Mutating a nanobody against a small CPxCG-related zinc finger protein

Target, from bacterium BMS3Bbin02: MRCPYCDESGPRPEMHGHLTDDHPDKVVTETSWGRRFMELQCPECDESHRTEVKPRNTDPTFLEEHYRAIRLVAFDMFLYHWQDHHDQETKNE

Starting nanobody, numbered sequentially along its chain: QVQLQESGGGLVQAGGSLRLSCAASGILSRILFMAWYRQTPGKQRERIAIIYSYGRTEYVDSVKGRFTISRDDAKNTMYLQMNSLIPEDTAVYYCNLLLFEGNYLDEFWGRGTQVTVSS

Modelled complex:
């Protein structure tokens, strides 16, 4: 699996960690009326996904304490799209 | 509906070793990380070790080189191998899990297990 943003490559677990740690700016987060959203745009197609991230409880600091977890979710979801649409073509044929 | 159960705590002499286990049960969809925390009386709970879904581990300096976190994915069980124990390691140890399901970040905690290190 290749990184869409740099020359790194590796198996999915390593790519997931690489994206989370080395490309944090690719996940755009927004707070609107107390609701947290994350958005990630595919660099190779027009797909863009905006997803609400909801805390388990009403603690206002819960999502702040878990910034890395938000990026982990965003990149895990993105890697399903990436693998299925941009990295998978040689596997299918 | 996730439940976490710690085991392996107890009394041990300084310089000794213990292995803690945390068994996770319930619907475990997308685990983001599992972690060990500890708490001494009158102090805030401290995260001492974490293992991410992608396999990376991190430790606080006070346990680095002595403690090792690991997972058995087939058993949905996390371990903490604690070596070269010192009295300052005496605490209640908690298992922690964070997952993402139905657009929720859900955090779960075990009940804790006491570790006591005697001199």
């Amino acid at each position: 699996m290749r990184c869409p943003y740099c020359d790194e490559s590796g198996p999915r677990p390593e790519m997931h960690g690489h994206l989370t740690d080395d490309h944090p700016d690719k996940v755009v987060t927004e707070t609107s009326w107390g609701r947290r959203f994350m958005e990630l745009q595919c660099p190779e197609c027009d797909e863009s996904h905006r997803t609400e991230v909801k805390p388990r409880n009403t603690d206002p600091t819960f999502l702040e304490e878990h910034y890395r977890a938000i990026r982990l979710v965003a990149f895990d979801m993105f890697l399903y799209h990436w693998q299925d649409h941009h990295d998978q073509e040689t596997k299918n044929e | 509906q996730v439940q976490l159960q710690e085991s392996g705590g107890g009394l041990v002499q300084a310089g000794g070793s213990l292995r803690l286990s945390c068994a996770a049960s319930g619907i475990l969809s997308r685990i983001l990380f599992m972690a060990w925390y500890r708490q001494t009386p009158g102090k805030q709970r401290e995260r001492i070790a974490i293992i991410y879904s992608y396999g990376r581990t991190e430790y606080v300096d006070s346990v680095k080189g002595r403690f090792t976190i690991s997972r058995d994915d087939a058993k949905n069980t996390m371990y903490l191998q604690m070596n070269s124990l010192i009295p300052e390691d005496t605490a209640v140890y908690y298992c922690n899990l964070l997952l993402f399901e139905g657009n929720y970040l859900d955090e779960f905690w075990g009940r804790g297990t006491q570790v006591t290190v005697s001199s």

Every structure and binding outcome here is a computed prediction, not a measurement.

1. Q: How do the CDR3 mutations F100Y and L105F affect the starting design? A: Predicted affinity rises, and this variant becomes the parent. Tyr100 keeps target Val73 and exchanges Val53 for Met77. Phe105 keeps target Val53 and Phe62 and trades Ala69 for Ile70 and Val73. The larger side chains may fill this hydrophobic patch better, though neither mutation can be credited alone.

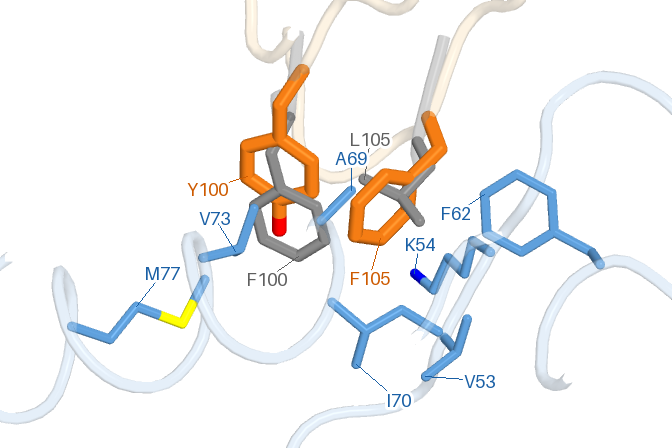
L105F and F100Y near target Val53, Phe62, Ile70, Val73 and Met77, with old side chains gray, new ones orange and target residues blue. These views use one predicted model apiece and draw its polar contacts as dashes; some don't hold up in repeat predictions, and the text doesn't count them.

2. Q: What follows from R56K in CDR2 together with F105L? A: Predicted binding is reduced. Lys56 preserves the salt bridge to target Asp21 but no longer lies against Arg68, while Leu105 loses target Ile70 and Val73. Thinner packing at either site could be responsible.

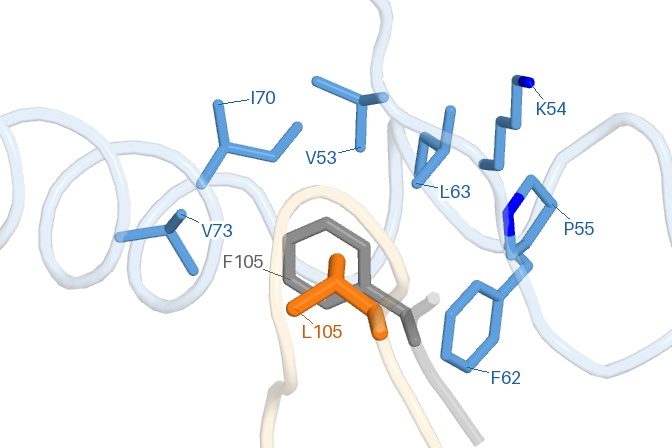
F105L beside target Val53, Phe62, Ile70 and Val73.

3. Q: What does F33E do in CDR1? A: The predicted effect is positive, and the mutation is carried forward. Phe33 rested against target His66 and Ala69, whereas Glu33 hydrogen-bonds to His66, and binder Leu98 now also meets that histidine. A polar partner seems to suit His66 better than a phenyl ring.

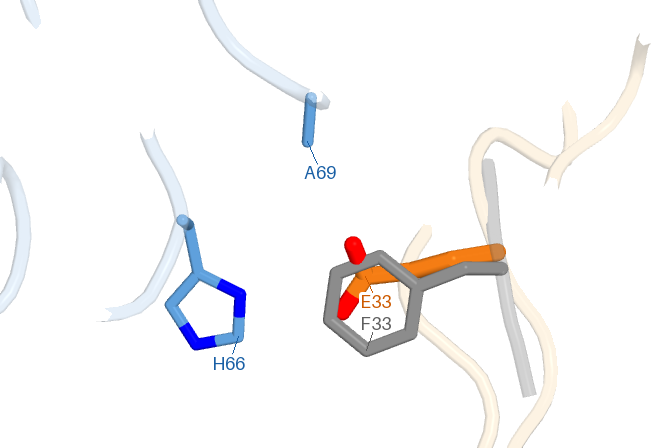
F33E with target His66 and Ala69.

4. Q: How does the parent respond to Y54F in CDR2 plus Y100R? A: The pair is predicted to be severely damaging, and no reliable complex emerges. Tyr54 hydrogen-bonded to target Asp21 and Arg68, and phenylalanine lacks its hydroxyl. Arg100 would bring charge to the nonpolar target Val73 and Met77. Either could be at fault.

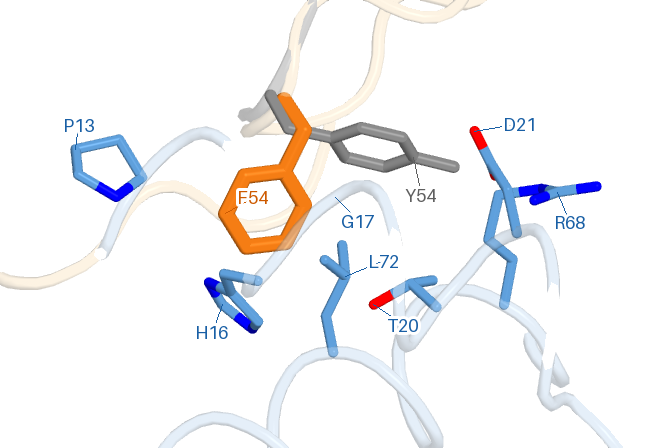
Y54F, overlaid on the parent's pose, near target Gly17, Thr20, Asp21, Arg68 and Leu72.

5. Q: What is the effect of Y104F in CDR3? A: It is predicted to be tolerated, without gain, so the parent stays. Both rings lie against target Lys54 and Arg56, suggesting that the hydroxyl contributes little.

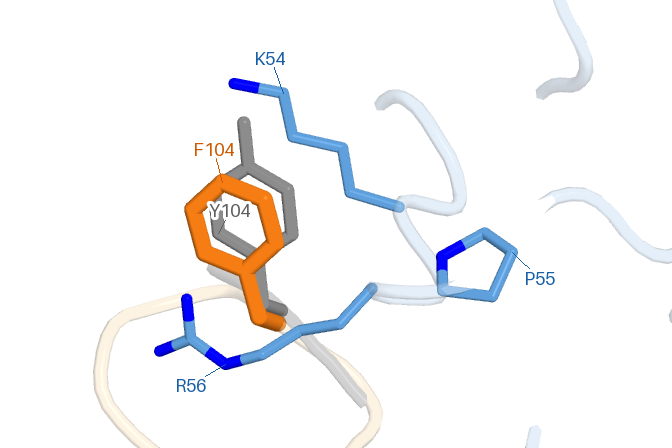
Y104F beside target Lys54, Pro55 and Arg56.

6. Q: How do S53N and R56L fare in CDR2? A: Predicted affinity falls steeply. Asn53, like the serine, only grazes the target. Leu56 cannot form the salt bridge to target Asp21, and binder Tyr54 loses its packing against Thr20, Asp21 and Arg68, so the whole loop may sit less snugly.

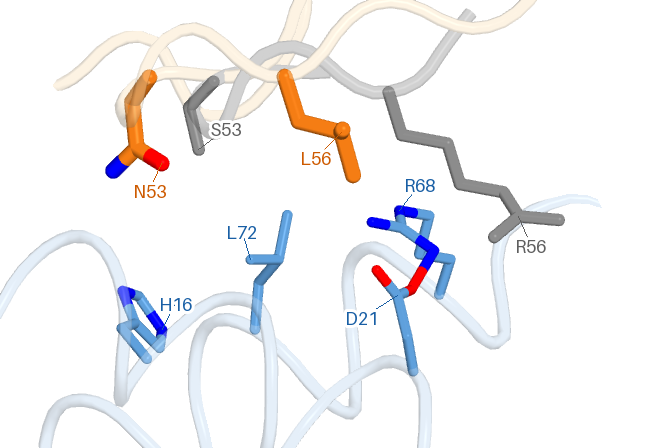
R56L and S53N near target His16, Asp21, Arg68 and Leu72.

7. Q: What happens with R56A and F105V? A: The variant underperforms badly in silico and has no dependable binding geometry. Alanine cannot pair with target Asp21, and valine is probably too short to span the patch that binder Phe105 covered.

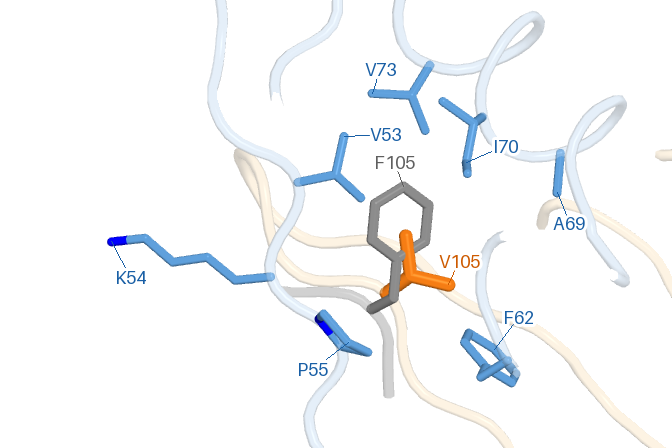
F105V among target Val53, Phe62, Ile70 and Val73.

8. Q: What do R30K and L32I do in CDR1? A: The predicted effect is negative. Arg30 formed a salt bridge with target Asp76, but Lys30 finds no lasting partner, perhaps because of its shorter reach. Ile32 touches target Ala69 and Val73 as leucine did. Binder Phe105 also loses its backbone hydrogen bond to target Lys54.

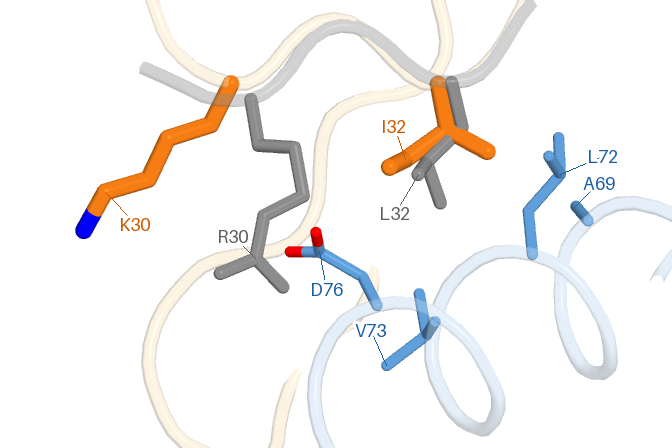
L32I and R30K near target Ala69, Val73 and Asp76.

9. Q: What comes of E101D in CDR3? A: Predicted binding is essentially unchanged, and the mutation is not kept. Asp101 forms a salt bridge with target Arg56, which the glutamate only brushed, but binder Phe105 loses target Ile70. The changes may cancel, or the bridge may be worth little.

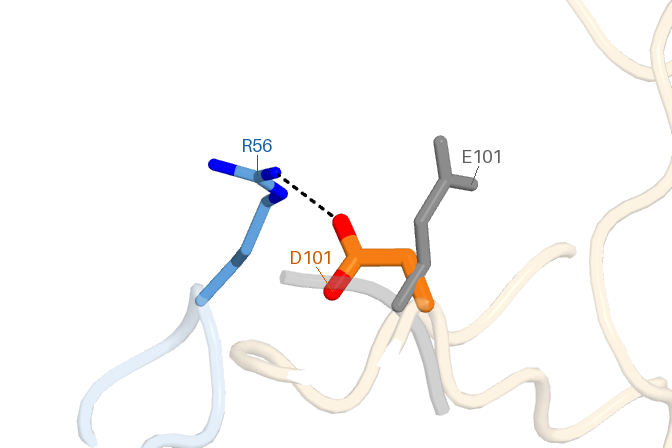
E101D with target Arg56.

10. Q: How does E58R in CDR2 combine with F105W? A: Predicted binding is sharply reduced, with no trustworthy pose. Glu58 paired with target Arg68, which an arginine would be expected to repel. Tryptophan may also be too bulky for the site of binder Phe105.

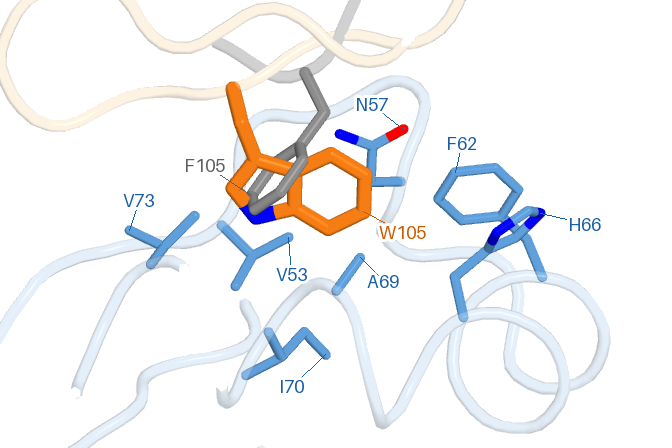
F105W among target Val53, Phe62, His66, Ile70 and Val73.

11. Q: What is the result of R56D with E58D? A: The predicted effect is strongly negative. Asp56 faces target Asp21, replacing a salt bridge with like charges. Asp58 keeps its charge but seems too short to hold target Arg68. Binder Tyr54 also lets go of target Thr20 and Asp21.

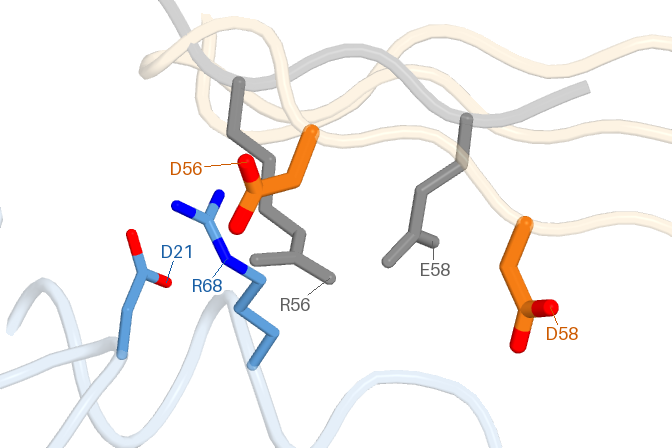
R56D and E58D with target Asp21 and Arg68.

12. Q: How do N103K and Y104E perform in CDR3? A: This variant outperforms the parent in silico and replaces it. Lys103, like the asparagine, only skims target Lys54. Glu104 stays against Lys54 but gives up target Arg56, as does the backbone of binder Phe105. The contacts do not explain the gain, although an acid may suit these basic surroundings.

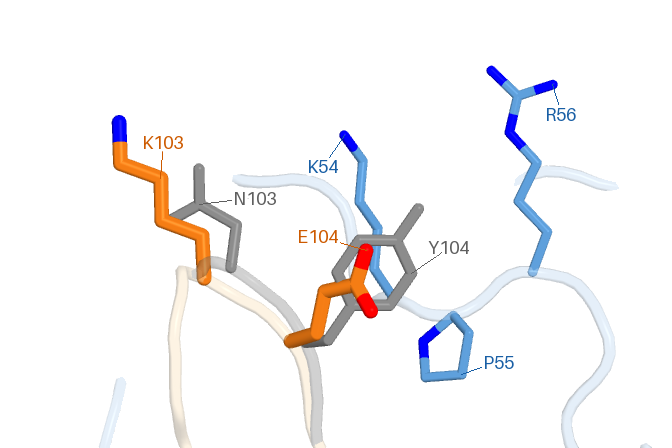
Y104E and N103K near target Lys54, Pro55 and Arg56.

13. Q: What does K103V do to the new parent? A: Predicted affinity drops a long way. Both residues make only glancing contact with target Lys54, and valine also brushes Glu52, so the contacts offer no explanation. A beta-branched, nonpolar residue might disfavor the loop's bound shape.

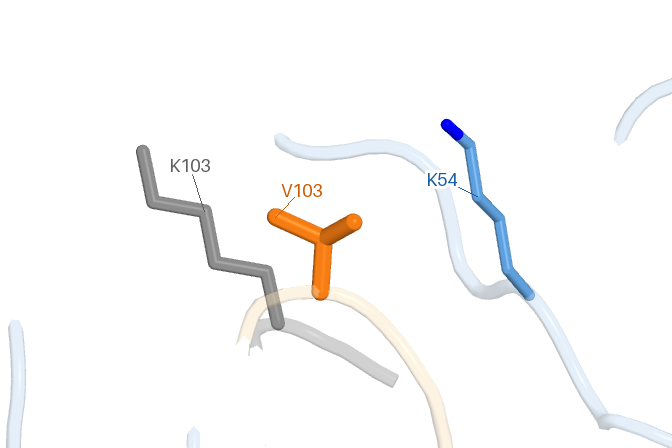
K103V beside target Lys54.

14. Q: What follows from S53R paired with F105L? A: The combination is predicted to be highly damaging, and the complex cannot be modelled with confidence. Ser53 hardly touched target Leu72, but a long arginine may crowd the site. Leucine at binder position 105 again offers the hydrophobic patch less surface.

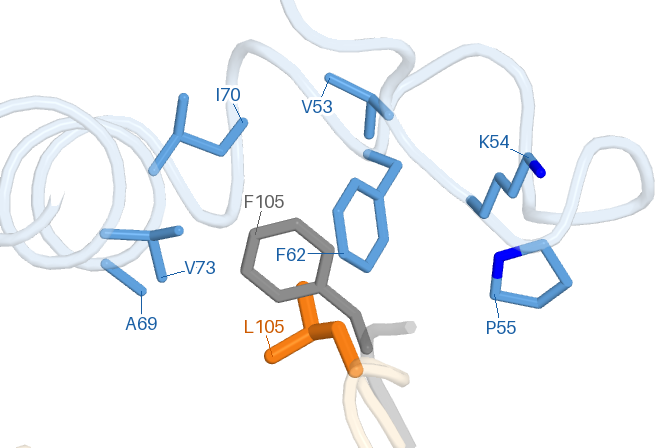
F105L, overlaid on the parent's pose, near target Val53, Phe62, Ile70 and Val73.

15. Q: How does R56L behave alone? A: Predicted binding is reduced. Leu56 still lies against target Arg68, but the Asp21 salt bridge disappears and binder Tyr54 loses target Thr20. With the mutation isolated, arginine appears worth having despite the nearby positive charge of Arg68.

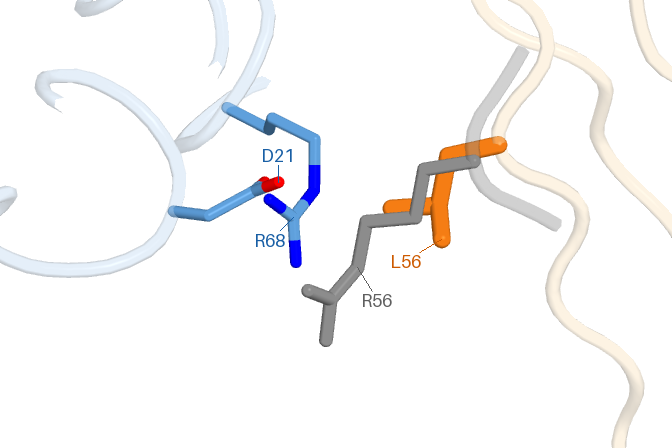
R56L with target Asp21 and Arg68.

16. Q: What do Y54I and K103L produce? A: The predicted effect is heavily negative. Tyr54 covered target Gly17, Thr20, Asp21, Arg68 and Leu72 and hydrogen-bonded to Asp21, whereas Ile54 retains only Leu72. Leu103 settles against target Met38, Thr51, Val73 and Met77, while binder Tyr100 loses Met77. The new packing either fails to compensate or itself disturbs CDR3.

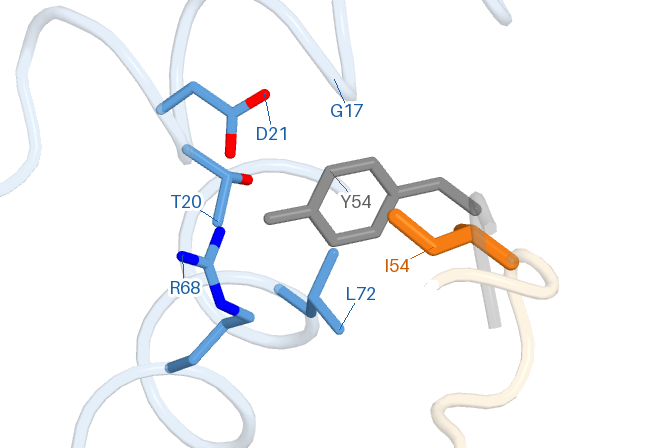
Y54I near target Gly17, Thr20, Asp21, Arg68 and Leu72.

17. Q: What is the effect of Y100L? A: Predicted affinity falls markedly. Leu100 keeps target Val73 but no longer reaches Met77. Hydrophobicity alone seems insufficient here, and the length and ring of tyrosine probably matter.

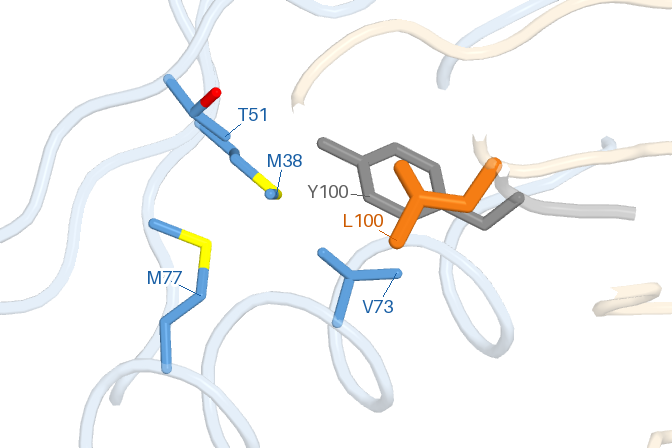
Y100L among target Met38, Thr51, Val73 and Met77.

18. Q: How do E33V and R56Y fare together? A: The variant greatly underperforms in silico. Val33 loses the hydrogen bond to target His66 and only grazes Ala69. Tyr56 lies against target Asp21 and Arg68 but forms no salt bridge. Packing apparently cannot replace these polar interactions, though the two losses cannot be separated.

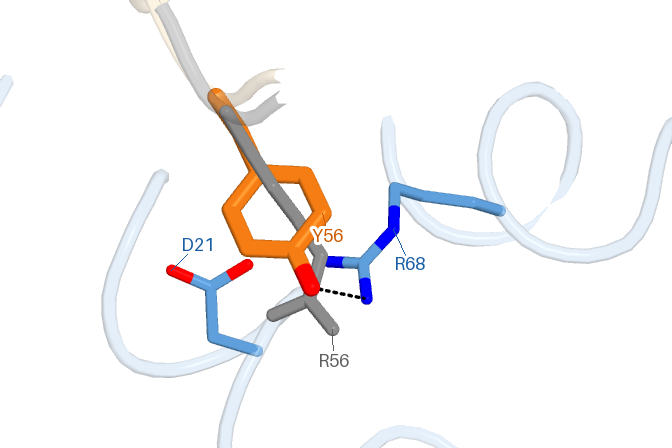
R56Y with target Asp21 and Arg68.

The best design overall is variant 12, which carries F33E, F100Y, N103K, Y104E and L105F. Its modelled interface is confident, and its predicted binding is far better than that of the starting nanobody.

Final sequence: QVQLQESGGGLVQAGGSLRLSCAASGILSRILEMAWYRQTPGKQRERIAIIYSYGRTEYVDSVKGRFTISRDDAKNTMYLQMNSLIPEDTAVYYCNLLLYEGKEFDEFWGRGTQVTVSS

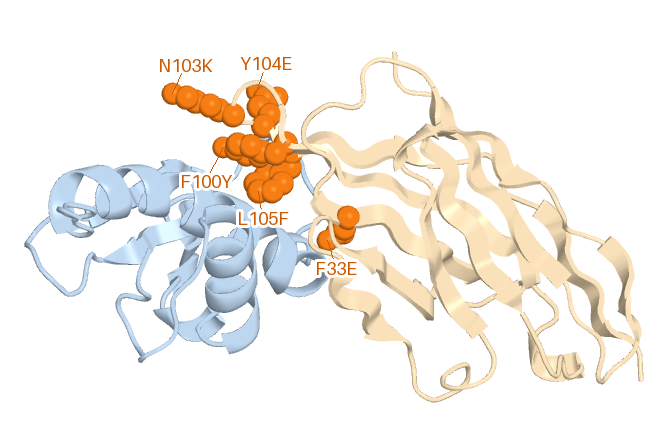
The final complex, with the target pale blue, the binder pale orange and side chains that differ from the start as orange spheres.

The predictions favor aromatic residues on the target's hydrophobic patch. Binder Phe105 covers target Val53, Phe62, Ile70 and Val73, with a backbone hydrogen bond to Lys54. Binder Tyr100 reaches target Val73 and Met77, and binder Leu32 adds packing on Ala69 and Val73.

On the polar side, they favor binder Tyr54 lying along the target helices and hydrogen-bonding to Asp21, flanked by long, complementary charges: binder Arg56 for target Asp21 and binder Glu58 for target Arg68. Binder Glu33 suits target His66, and the nanobody's framework residues Tyr37 and Arg47 hydrogen-bond to target Glu65. Binder Lys103 and Glu104 are favored as a pair, for uncertain reasons.

The clearest things to avoid, each predicted to be damaging alone, are leucine at binder position 56 or 100 and valine at 103. Evidence from paired mutations also argues against replacing binder Tyr54, resizing Phe105, enlarging Ser53, changing Arg30, or shortening or reversing the CDR2 charges.